# A nanobody against an Azospirillum ribbon-helix-helix protein

The target is a ribbon-helix-helix domain-containing protein from an unclassified Azospirillum.

Target sequence: MQLERKSYAGASRLADLFSLVSGPILLERTLALTDGQARLSLETSVWEGLDEAARREGRPVAELCGELDASKPSEVDLSTAIRTFVLGYYRKAGSL

Starting nanobody, numbered sequentially along the chain: QVQLVESGGRLVQTGGSLRLSCAASGDVFSTFNFGWFRQAPGKEREFVAAILLRFDAVYYADSVAGRFTISRDNAKNTVALQMNSLKPEDTAIYYCAAWKVIRRRKKEYYWGQGTQVTVSS

Structure prediction before any mutation:
């Protein structure tokens, strides 16, 4: 993964910064789904992507995730389903 | 009325490849999620792969990930399962399934008649 960049200095300094923030940064959020609450830990970028997808769809995040939870195969957990959805959503939207 | 017709099941050698197809009516194809399930003799039906319409997402069982690919052809109203690197453990009747969520988050499933896949040693 190549680094984005204006706020970072040089290649070696970027490597140092990657060391500081390497590893996934997970945020926990509780979503009110139709049949109860779900406590989910997902990467910050996944939450940002999910929030933006919900905004584009004009629907609350919890409603979108509830529909996804109901639609997914029962063998797939909700966190995996959300990550897959977000990746596909932005790959399709970002195919420029 | 929902009708699903599978085709493509046959005998293949270990390491071989096979492509299954599932034809559906246009109304079903545009409103339902699709998947492949399989059942070996004496075992419960197990999930293989799914492609969700609304969320444009694909999912695989761990046992087939990296070897099988599910896809859809909107022009032909078909869903396909490409199966590579086949193993004797993949021997089963493969069922196409279609579902949508109805009231109270229940899924209503529709099934094809199944197509036999046999992988010889």
């Amino acid at each position: 993964m190549q680094l984005e960049r204006k706020s970072y200095a040089g290649a070696s300094r970027l490597a140092d910064l990657f060391s500081l923030v390497s590893g996934p940064i997970l945020l926990e959020r509780t979503l009110a789904l139709t049949d109860g609450q779900a406590r989910l830990s997902l990467e910050t970028s996944v939450w940002e992507g999910l929030d933006e997808a919900a905004r584009r769809e004009g629907r609350p995040v919890a409603e979108l995730c509830g529909e996804l939870d109901a639609s997914k195969p029962s063998e797939v957990d909700l966190s995996t389903a959300i990550r897959t959805f977000v990746l596909g959503y932005y790959r399709k939207a970002g195919s420029l | 009325q929902v009708q699903l017709v599978e085709s493509g099941g046959r005998l293949v050698q270990t390491g071989g490849s096979l492509r299954l197809s599932c034809a559906a009516s246009g109304d079903v194809f545009s409103t339902f999620n699709f998947g492949w399930f399989r059942q070996a003799p004496g075992k419960e039906r197990e999930f293989v792969a799914a492609i969700l319409l609304r969320f444009d997402a694909v999912y695989y069982a761990d046992s087939v990930a990296g070897r099988f690919t599910i896809s859809r052809d909107n022009a032909k109203n078909t869903v396909a399962l490409q199966m590579n690197s086949l193993k004797p453990e993949d021997t089963a009747i493969y069922y196409c399934a279609a579902w949508k969520v109805i009231r109270r988050r229940k899924k209503e499933y529709y099934w094809g008649q199944g197509t036999q896949v046999t992988v010889s040693s």

All structures and binding outcomes described here are computed predictions, not experimental measurements.

## CDR2 and the surface around target Pro73

The first step is Ala50Thr, at a CDR2 residue that rests against target Pro73. The predicted outcome for binding is essentially no change. Threonine keeps the proline contact, while binder Phe55 loses touch with target Ser71. There seems to be room for a slightly larger side chain but no reward for it, and alanine stays.

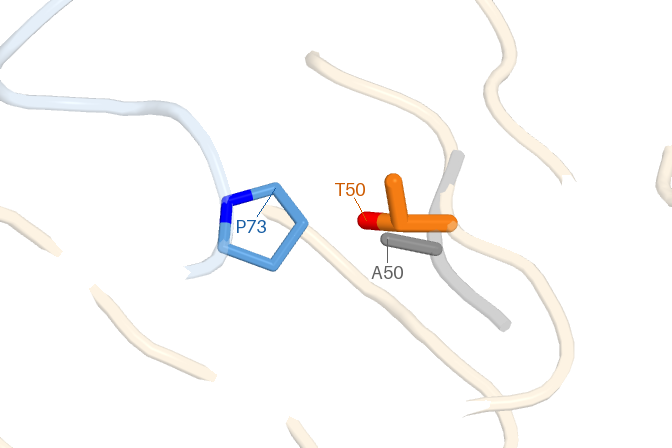
Ala50Thr beside target Pro73, with the old side chain in gray, the new one in orange and target residues in blue. Only one of the repeated predictions is pictured each time, with dashes for its possible hydrogen bonds; the discussion ignores those that don't recur across predictions.

Tyr59Glu replaces a CDR2 ring that lies against target Pro73, Val76, Ala81 and Thr84, and that hydrogen-bonds to the Ala81 backbone. Predicted affinity falls. Glutamate still reaches Val76 and Ala81 and forms a hydrogen bond to Thr84, but the Pro73 contact and the backbone bond disappear, and binder Phe55 loses much of its packing. A charged, flexible chain is probably a poor cover for this largely nonpolar surface.

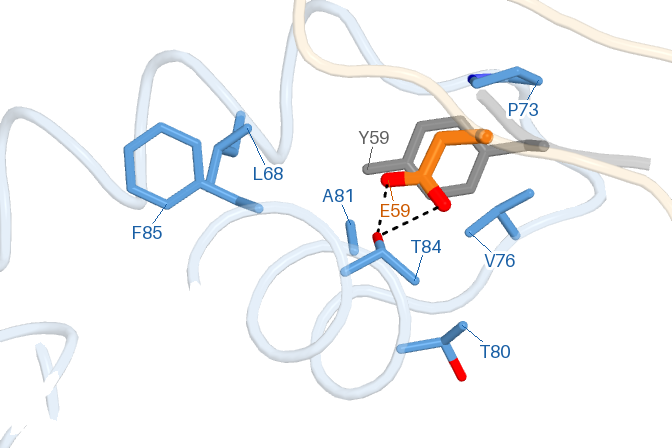
Tyr59Glu among target Pro73, Val76, Ala81 and Thr84.

Phe29Ser/Val58Thr pairs a CDR1 residue that has no steady target contact with a CDR2 residue that only grazes target Thr84. The variant is predicted to enhance affinity and becomes the best design so far. Ser29 remains out of contact, Thr58 still grazes Thr84, and binder Phe55 no longer touches target Ser71. These contacts do not explain the gain, and neither change can be credited alone.

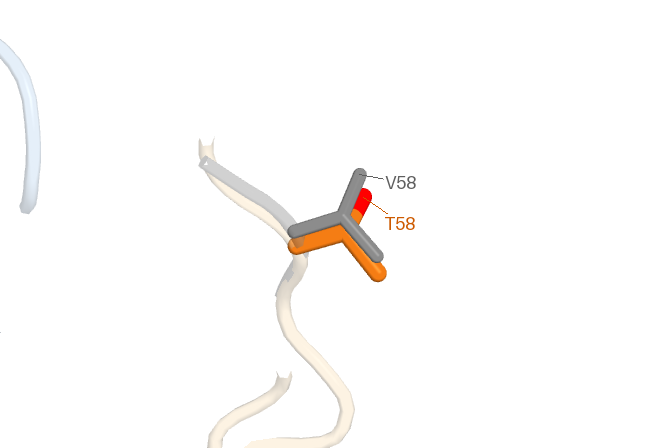
Val58Thr, with no target residue near enough to be drawn.

## The target's Leu64 patch and Asp35

Phe55Gln/Arg105Asp alters both CDR2 and CDR3. Binder Phe55 sits against target Leu64, Glu67, Leu68 and Phe85, and Arg105 forms a salt bridge with target Asp35. The modelled binder holds the target more loosely than the best design so far does. Gln55 retains only Phe85, and Asp105 has no steady partner. Uncovering the leucines and placing an acid near Asp35 could each contribute.

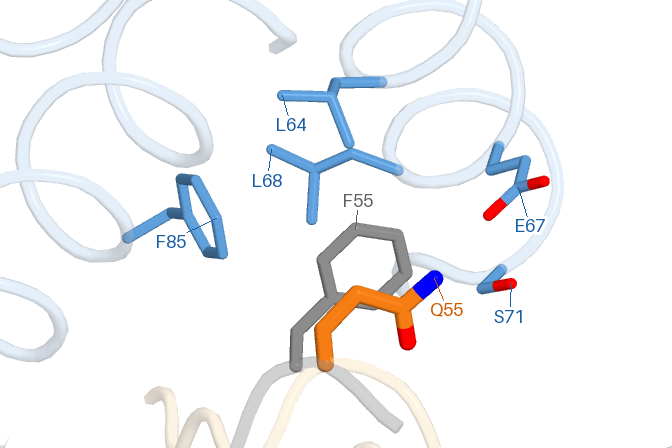
Phe55Gln beside target Leu64, Glu67, Leu68 and Phe85.

Asn33Thr/Phe55Asp changes the same phenylalanine together with a CDR1 asparagine that brushes target Ser71. Predicted affinity is far lower. The complex no longer settles into a reliable arrangement, so new contacts cannot be read. Aspartate would bring a negative charge to a hydrophobic patch bordered by target Glu67, a plausible liability, although Thr33 may share the blame.

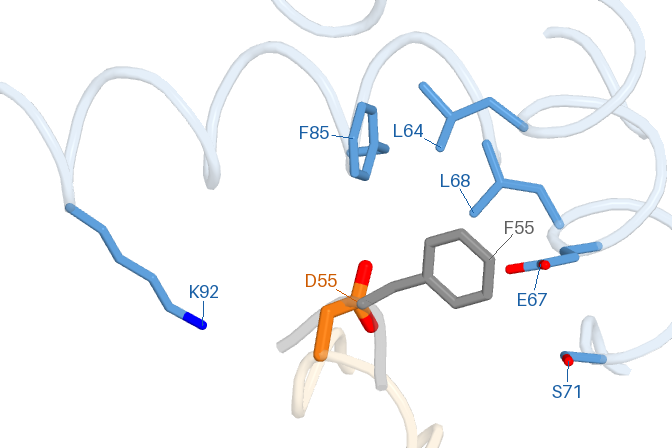
Phe55Asp with target Leu64, Glu67, Leu68, Phe85 and Lys92.

Next comes Asn33Pro/Arg105Gly, at the binder residues that brush target Ser71 and pair with target Asp35. The computed outcome is little change, and the pair is not kept. Pro33 packs against Ser71, Gly105 makes no steady contact, and binder Arg54 picks up a salt bridge with target Glu57. Either the Asp35 bridge is worth little or the new contacts offset its loss.

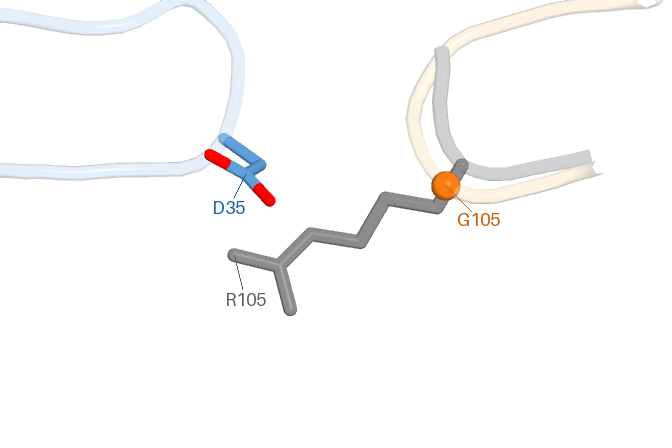
Arg105Gly next to target Asp35.

Ala57Val enlarges a CDR2 residue that has no steady contact with the target. Predicted affinity rises, and the change is carried forward. Valine now packs against target Thr84 and Phe85, between the surfaces covered by binder Phe55 and Tyr59. Its additional methyl groups probably fill space that alanine leaves open, extending the nonpolar contact without burying a charge.

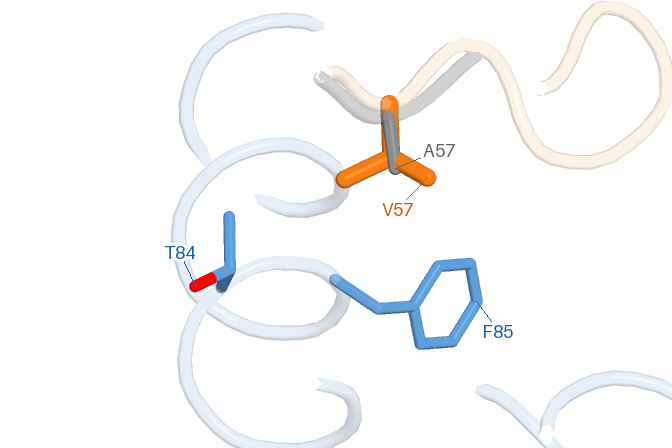
Ala57Val beside target Thr84 and Phe85.

## The CDR1 loop

Thr31Ser/Phe32Ser shortens adjacent binder residues, neither in steady contact with the target. The variant is predicted to be affinity-enhancing and becomes the best design so far. The serines make no steady contact either, so the interface offers no direct explanation. An effect on loop shape is possible, but the two changes are not separated.

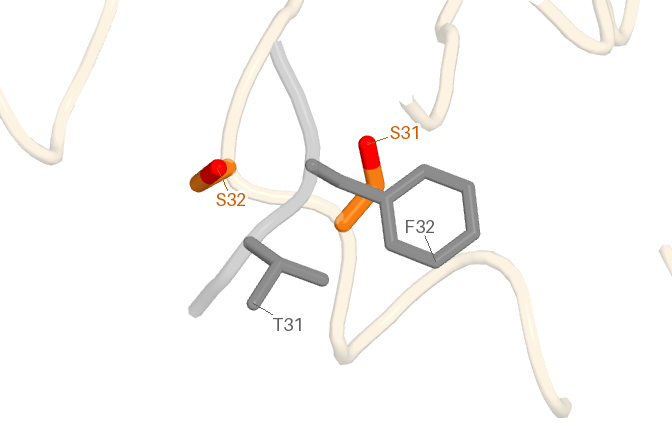
Thr31Ser/Phe32Ser, with the old binder laid onto the new pose and no target residue close enough to be drawn.

Asn33Ser trims the binder residue that lightly touches target Ser71. The binder is expected to hold on more loosely than the best design so far does. Serine makes the same marginal contact, leaving the decline unexplained. Even a residue that hardly meets the target can evidently matter, and asparagine stays.

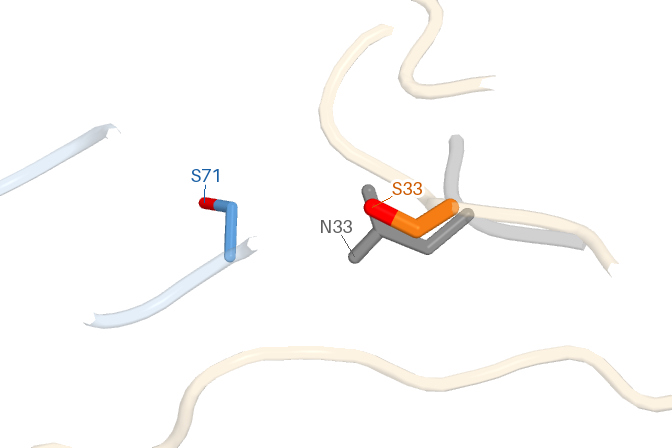
Asn33Ser near target Ser71.

## CDR3 and its neighbors on the target

Val101His replaces a CDR3 side chain that nestles against target Ala70 and Ser71. Computed affinity is lower. Histidine keeps Ala70 but loses Ser71, against which binder Asn33 now packs. A compact, branched side chain probably fits these small helix residues better than a wider, polar ring does.

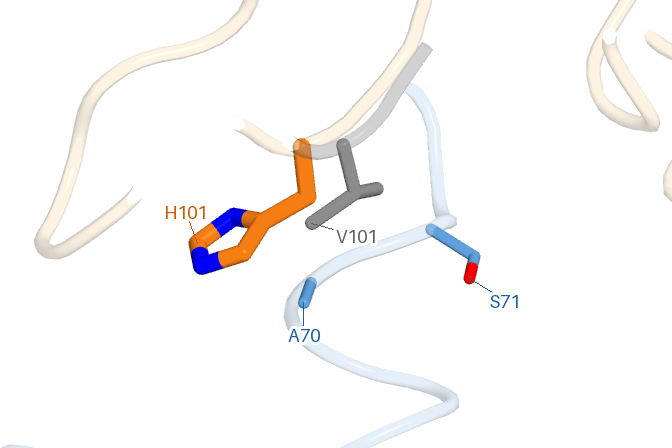
Val101His against target Ala70 and Ser71.

Arg105Gly is now made alone, removing the side chain that bridges to target Asp35. The predicted result is no appreciable change in binding. Glycine only skims Asp35, which suggests that the salt bridge adds little. Exposed ion pairs often behave this way, because water competes for both charges. The best design so far keeps its arginine.

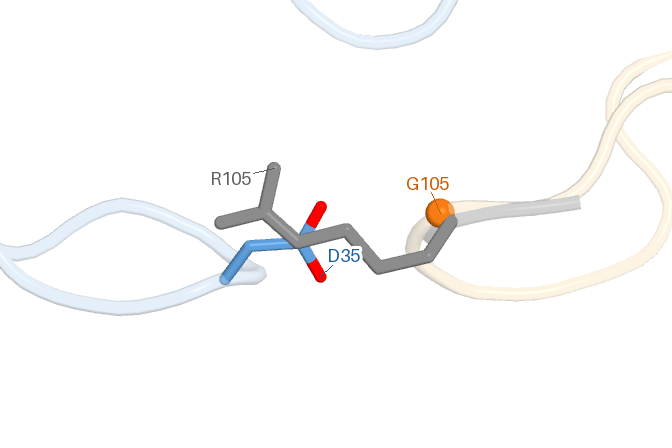
Arg105Gly beside target Asp35.

In Arg104Pro/Lys107Arg, the outgoing arginine touches target Thr34, while the lysine packs on target Ser71 and hydrogen-bonds to the Ala70 backbone. Predicted affinity holds steady, and the pair is not adopted. Pro104 touches Thr34 and Asp35, and binder Tyr59 again meets target Pro73. Arg107 gives up Ser71 but bonds to the backbone of target Asp69, Ala70 and Lys72. The extra hydrogen bonds may merely replace bonds to water.

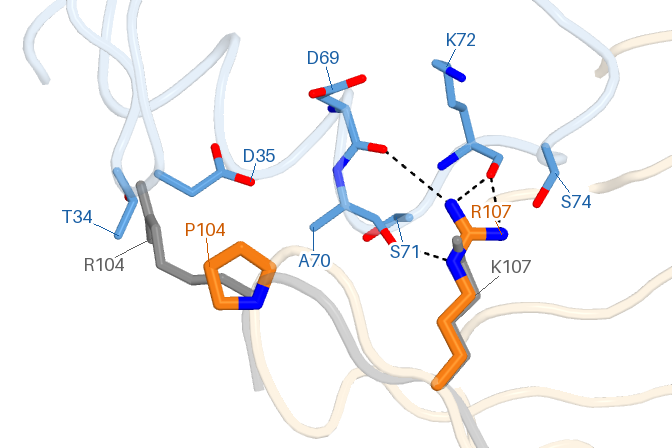
Arg104Pro/Lys107Arg with target Thr34, Asp35, Asp69, Ala70, Ser71 and Lys72.

Arg104Tyr puts an aromatic ring at the binder position that touches target Thr34. The variant is predicted to be affinity-neutral and is set aside. Tyrosine finds no steady contact, while binder Arg105 adds a salt bridge with target Asp69. This edge of the interface appears to ask little of position 104.

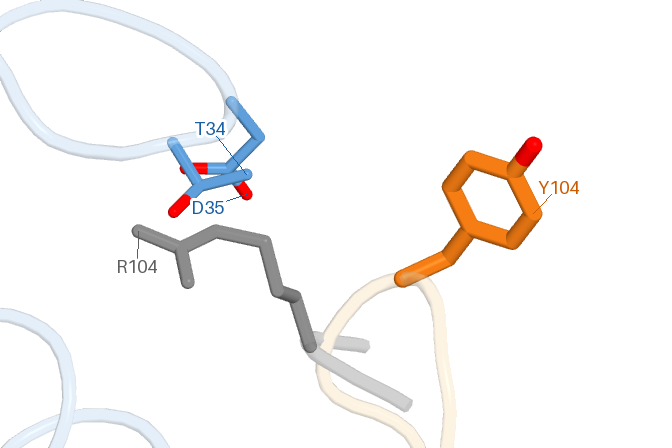
Arg104Tyr near target Thr34 and Asp35.

Phe55Trp/Arg105Ile changes the binder's ring on the Leu64 patch and its partner for target Asp35. The modelled binder grips more loosely than the best design so far does. Trp55 keeps phenylalanine's contacts and adds a hydrogen bond to target Glu57, while Ile105 has no steady contact. Elsewhere, binder Arg54, Tyr59 and Arg104 gain contacts with target Glu57, Pro73 and Gly66, respectively. The contacts do not account for the decline. Because position 105 tolerates glycine, the bulkier ring is a reasonable suspect, but isoleucine is not cleared.

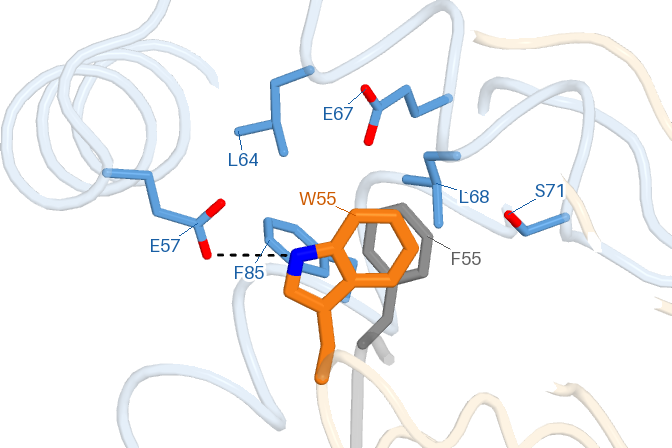
Phe55Trp with target Glu57, Leu64, Glu67, Leu68 and Phe85.

Lys100Arg/Arg105Gly swaps a CDR3 lysine that has no steady target contact and again removes the bridge to target Asp35. Predicted affinity is about the same, and neither change is kept. Neither new residue engages the target steadily, which again suggests that the bridge is dispensable.

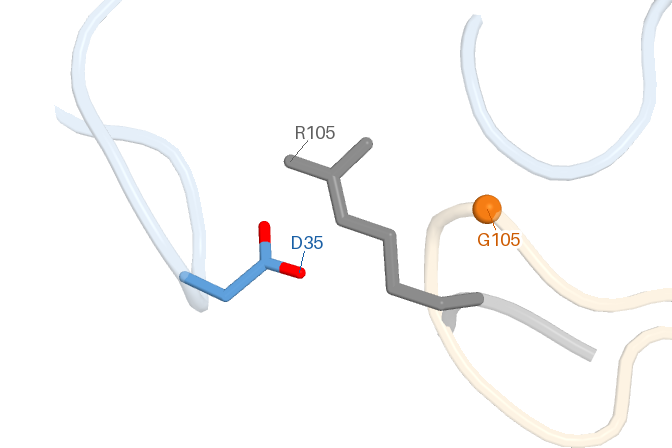
Arg105Gly alongside target Asp35.

## CDR2 and the surface around target Ala81

Tyr59Val/Lys107Arg changes the tyrosine that covers target Val76, Ala81 and Thr84, along with the lysine at target Ala70 and Ser71. The predicted outcome is a decline in binding. Val59 reaches only Pro73 and Val76 and loses the Ala81 backbone bond. Arg107 repeats its backbone bonds but lies near the like charge of target Lys72, and binder Val101 loses target Ser71. Since Arg107 is tolerated in an earlier pair, the shortened residue 59 is the likelier cause.

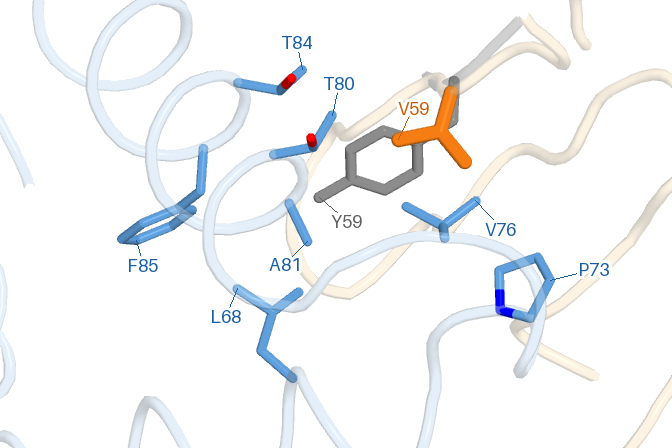
Tyr59Val among target Pro73, Val76, Ala81 and Thr84.

Ala50Tyr/Tyr59Phe enlarges the binder residue on target Pro73 and removes the hydroxyl from the ring on target Ala81. Computed affinity falls sharply. Tyr50 touches Lys72 as well as Pro73, and Phe59 keeps its packing and adds Thr80 but lacks the backbone bond. Other contacts shift: binder Phe55, Val57 and Val101 lose target Glu67, Thr84 and Ser71, respectively. Crowding at position 50 may displace the binder, though its cost cannot be separated from that of the missing hydroxyl.

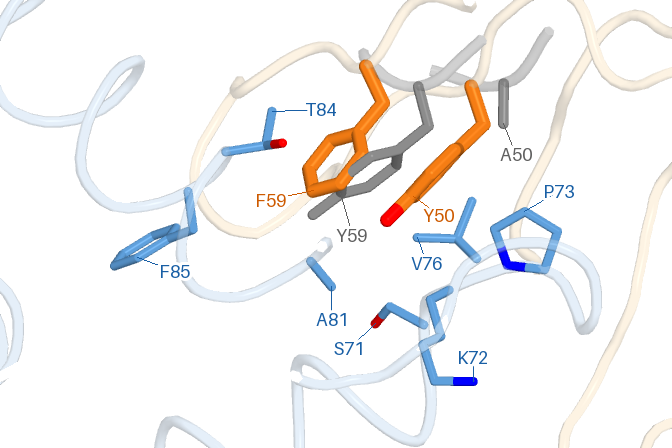
Ala50Tyr/Tyr59Phe with target Lys72, Pro73, Val76, Ala81 and Thr84.

Thr58Asn/Arg105His alters the binder residues that graze target Thr84 and pair with target Asp35. The variant is expected to be neutral for affinity and is not retained. Asn58 stays marginal, and His105 offers Asp35 a hydrogen bond in place of the salt bridge. Both positions appear peripheral enough to accept these polar replacements.

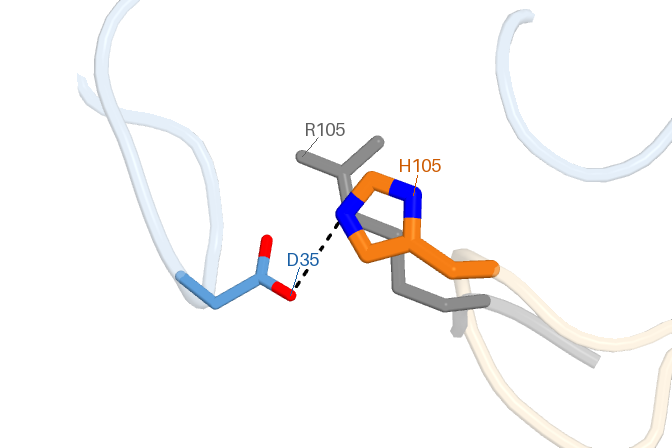
Arg105His next to target Asp35.

Arg54Trp/Tyr59Glu removes the tyrosine on target Ala81 and a binder arginine that bridges to target Glu67 while lying near the like charge of target Arg59. The binder is predicted to hold on far more loosely than the best design so far does. Trp54 touches target Leu64 but forfeits the salt bridge. Glu59 contacts Val76 and hydrogen-bonds to Thr84, losing Ala81 altogether. Glutamate here is already unfavorable alone, and losing Arg54 may add to the cost.

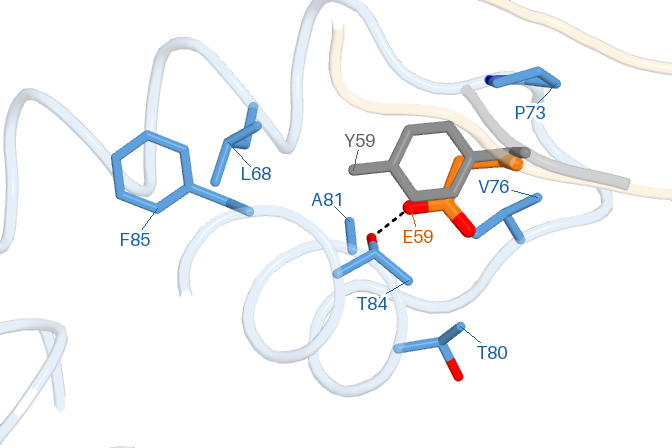
Tyr59Glu beside target Val76, Ala81 and Thr84.

## The interface as a whole

The best design overall carries Phe29Ser/Thr31Ser/Phe32Ser/Ala57Val/Val58Thr. It is predicted to bind far better than the starting nanobody, with a confidently modelled interface.

Final sequence: QVQLVESGGRLVQTGGSLRLSCAASGDVSSSSNFGWFRQAPGKEREFVAAILLRFDVTYYADSVAGRFTISRDNAKNTVALQMNSLKPEDTAIYYCAAWKVIRRRKKEYYWGQGTQVTVSS

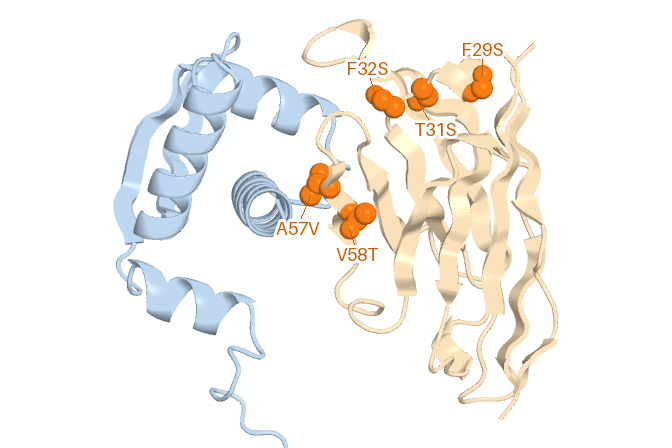
The whole final complex, with the target in pale blue, the binder in pale orange and side chains that differ from the start as orange spheres.

The predictions favor a largely nonpolar CDR2 face. Binder Phe55 covers target Leu64, Leu68 and Phe85, Val57 fills in against Thr84 and Phe85, and Tyr59 combines ring packing with a hydrogen bond to the Ala81 backbone. Val57 is the one gain traced to a single change. Every replacement of Phe55 or Tyr59 belongs to a design with weaker predicted binding, although Phe55 is never changed alone.

Around target Ala70, Ser71 and Pro73, the predictions favor compact side chains, namely valine at binder position 101 and alanine or threonine at 50, together with asparagine over serine at 33. Binder Phe47, Leu52, Asp56 and Trp99 also contact the target but are untested, and the bridge from Arg54 to target Glu67 is prudent to keep. Binder positions 104 and 105, near target Thr34 and Asp35, tolerate several replacements, and the serines at 29, 31 and 32 accompany gains that contacts do not explain.

The predictions argue against acids at binder positions 55 and 59, bulky rings at 50 and 101, and giving up close nonpolar packing for additional polar contacts.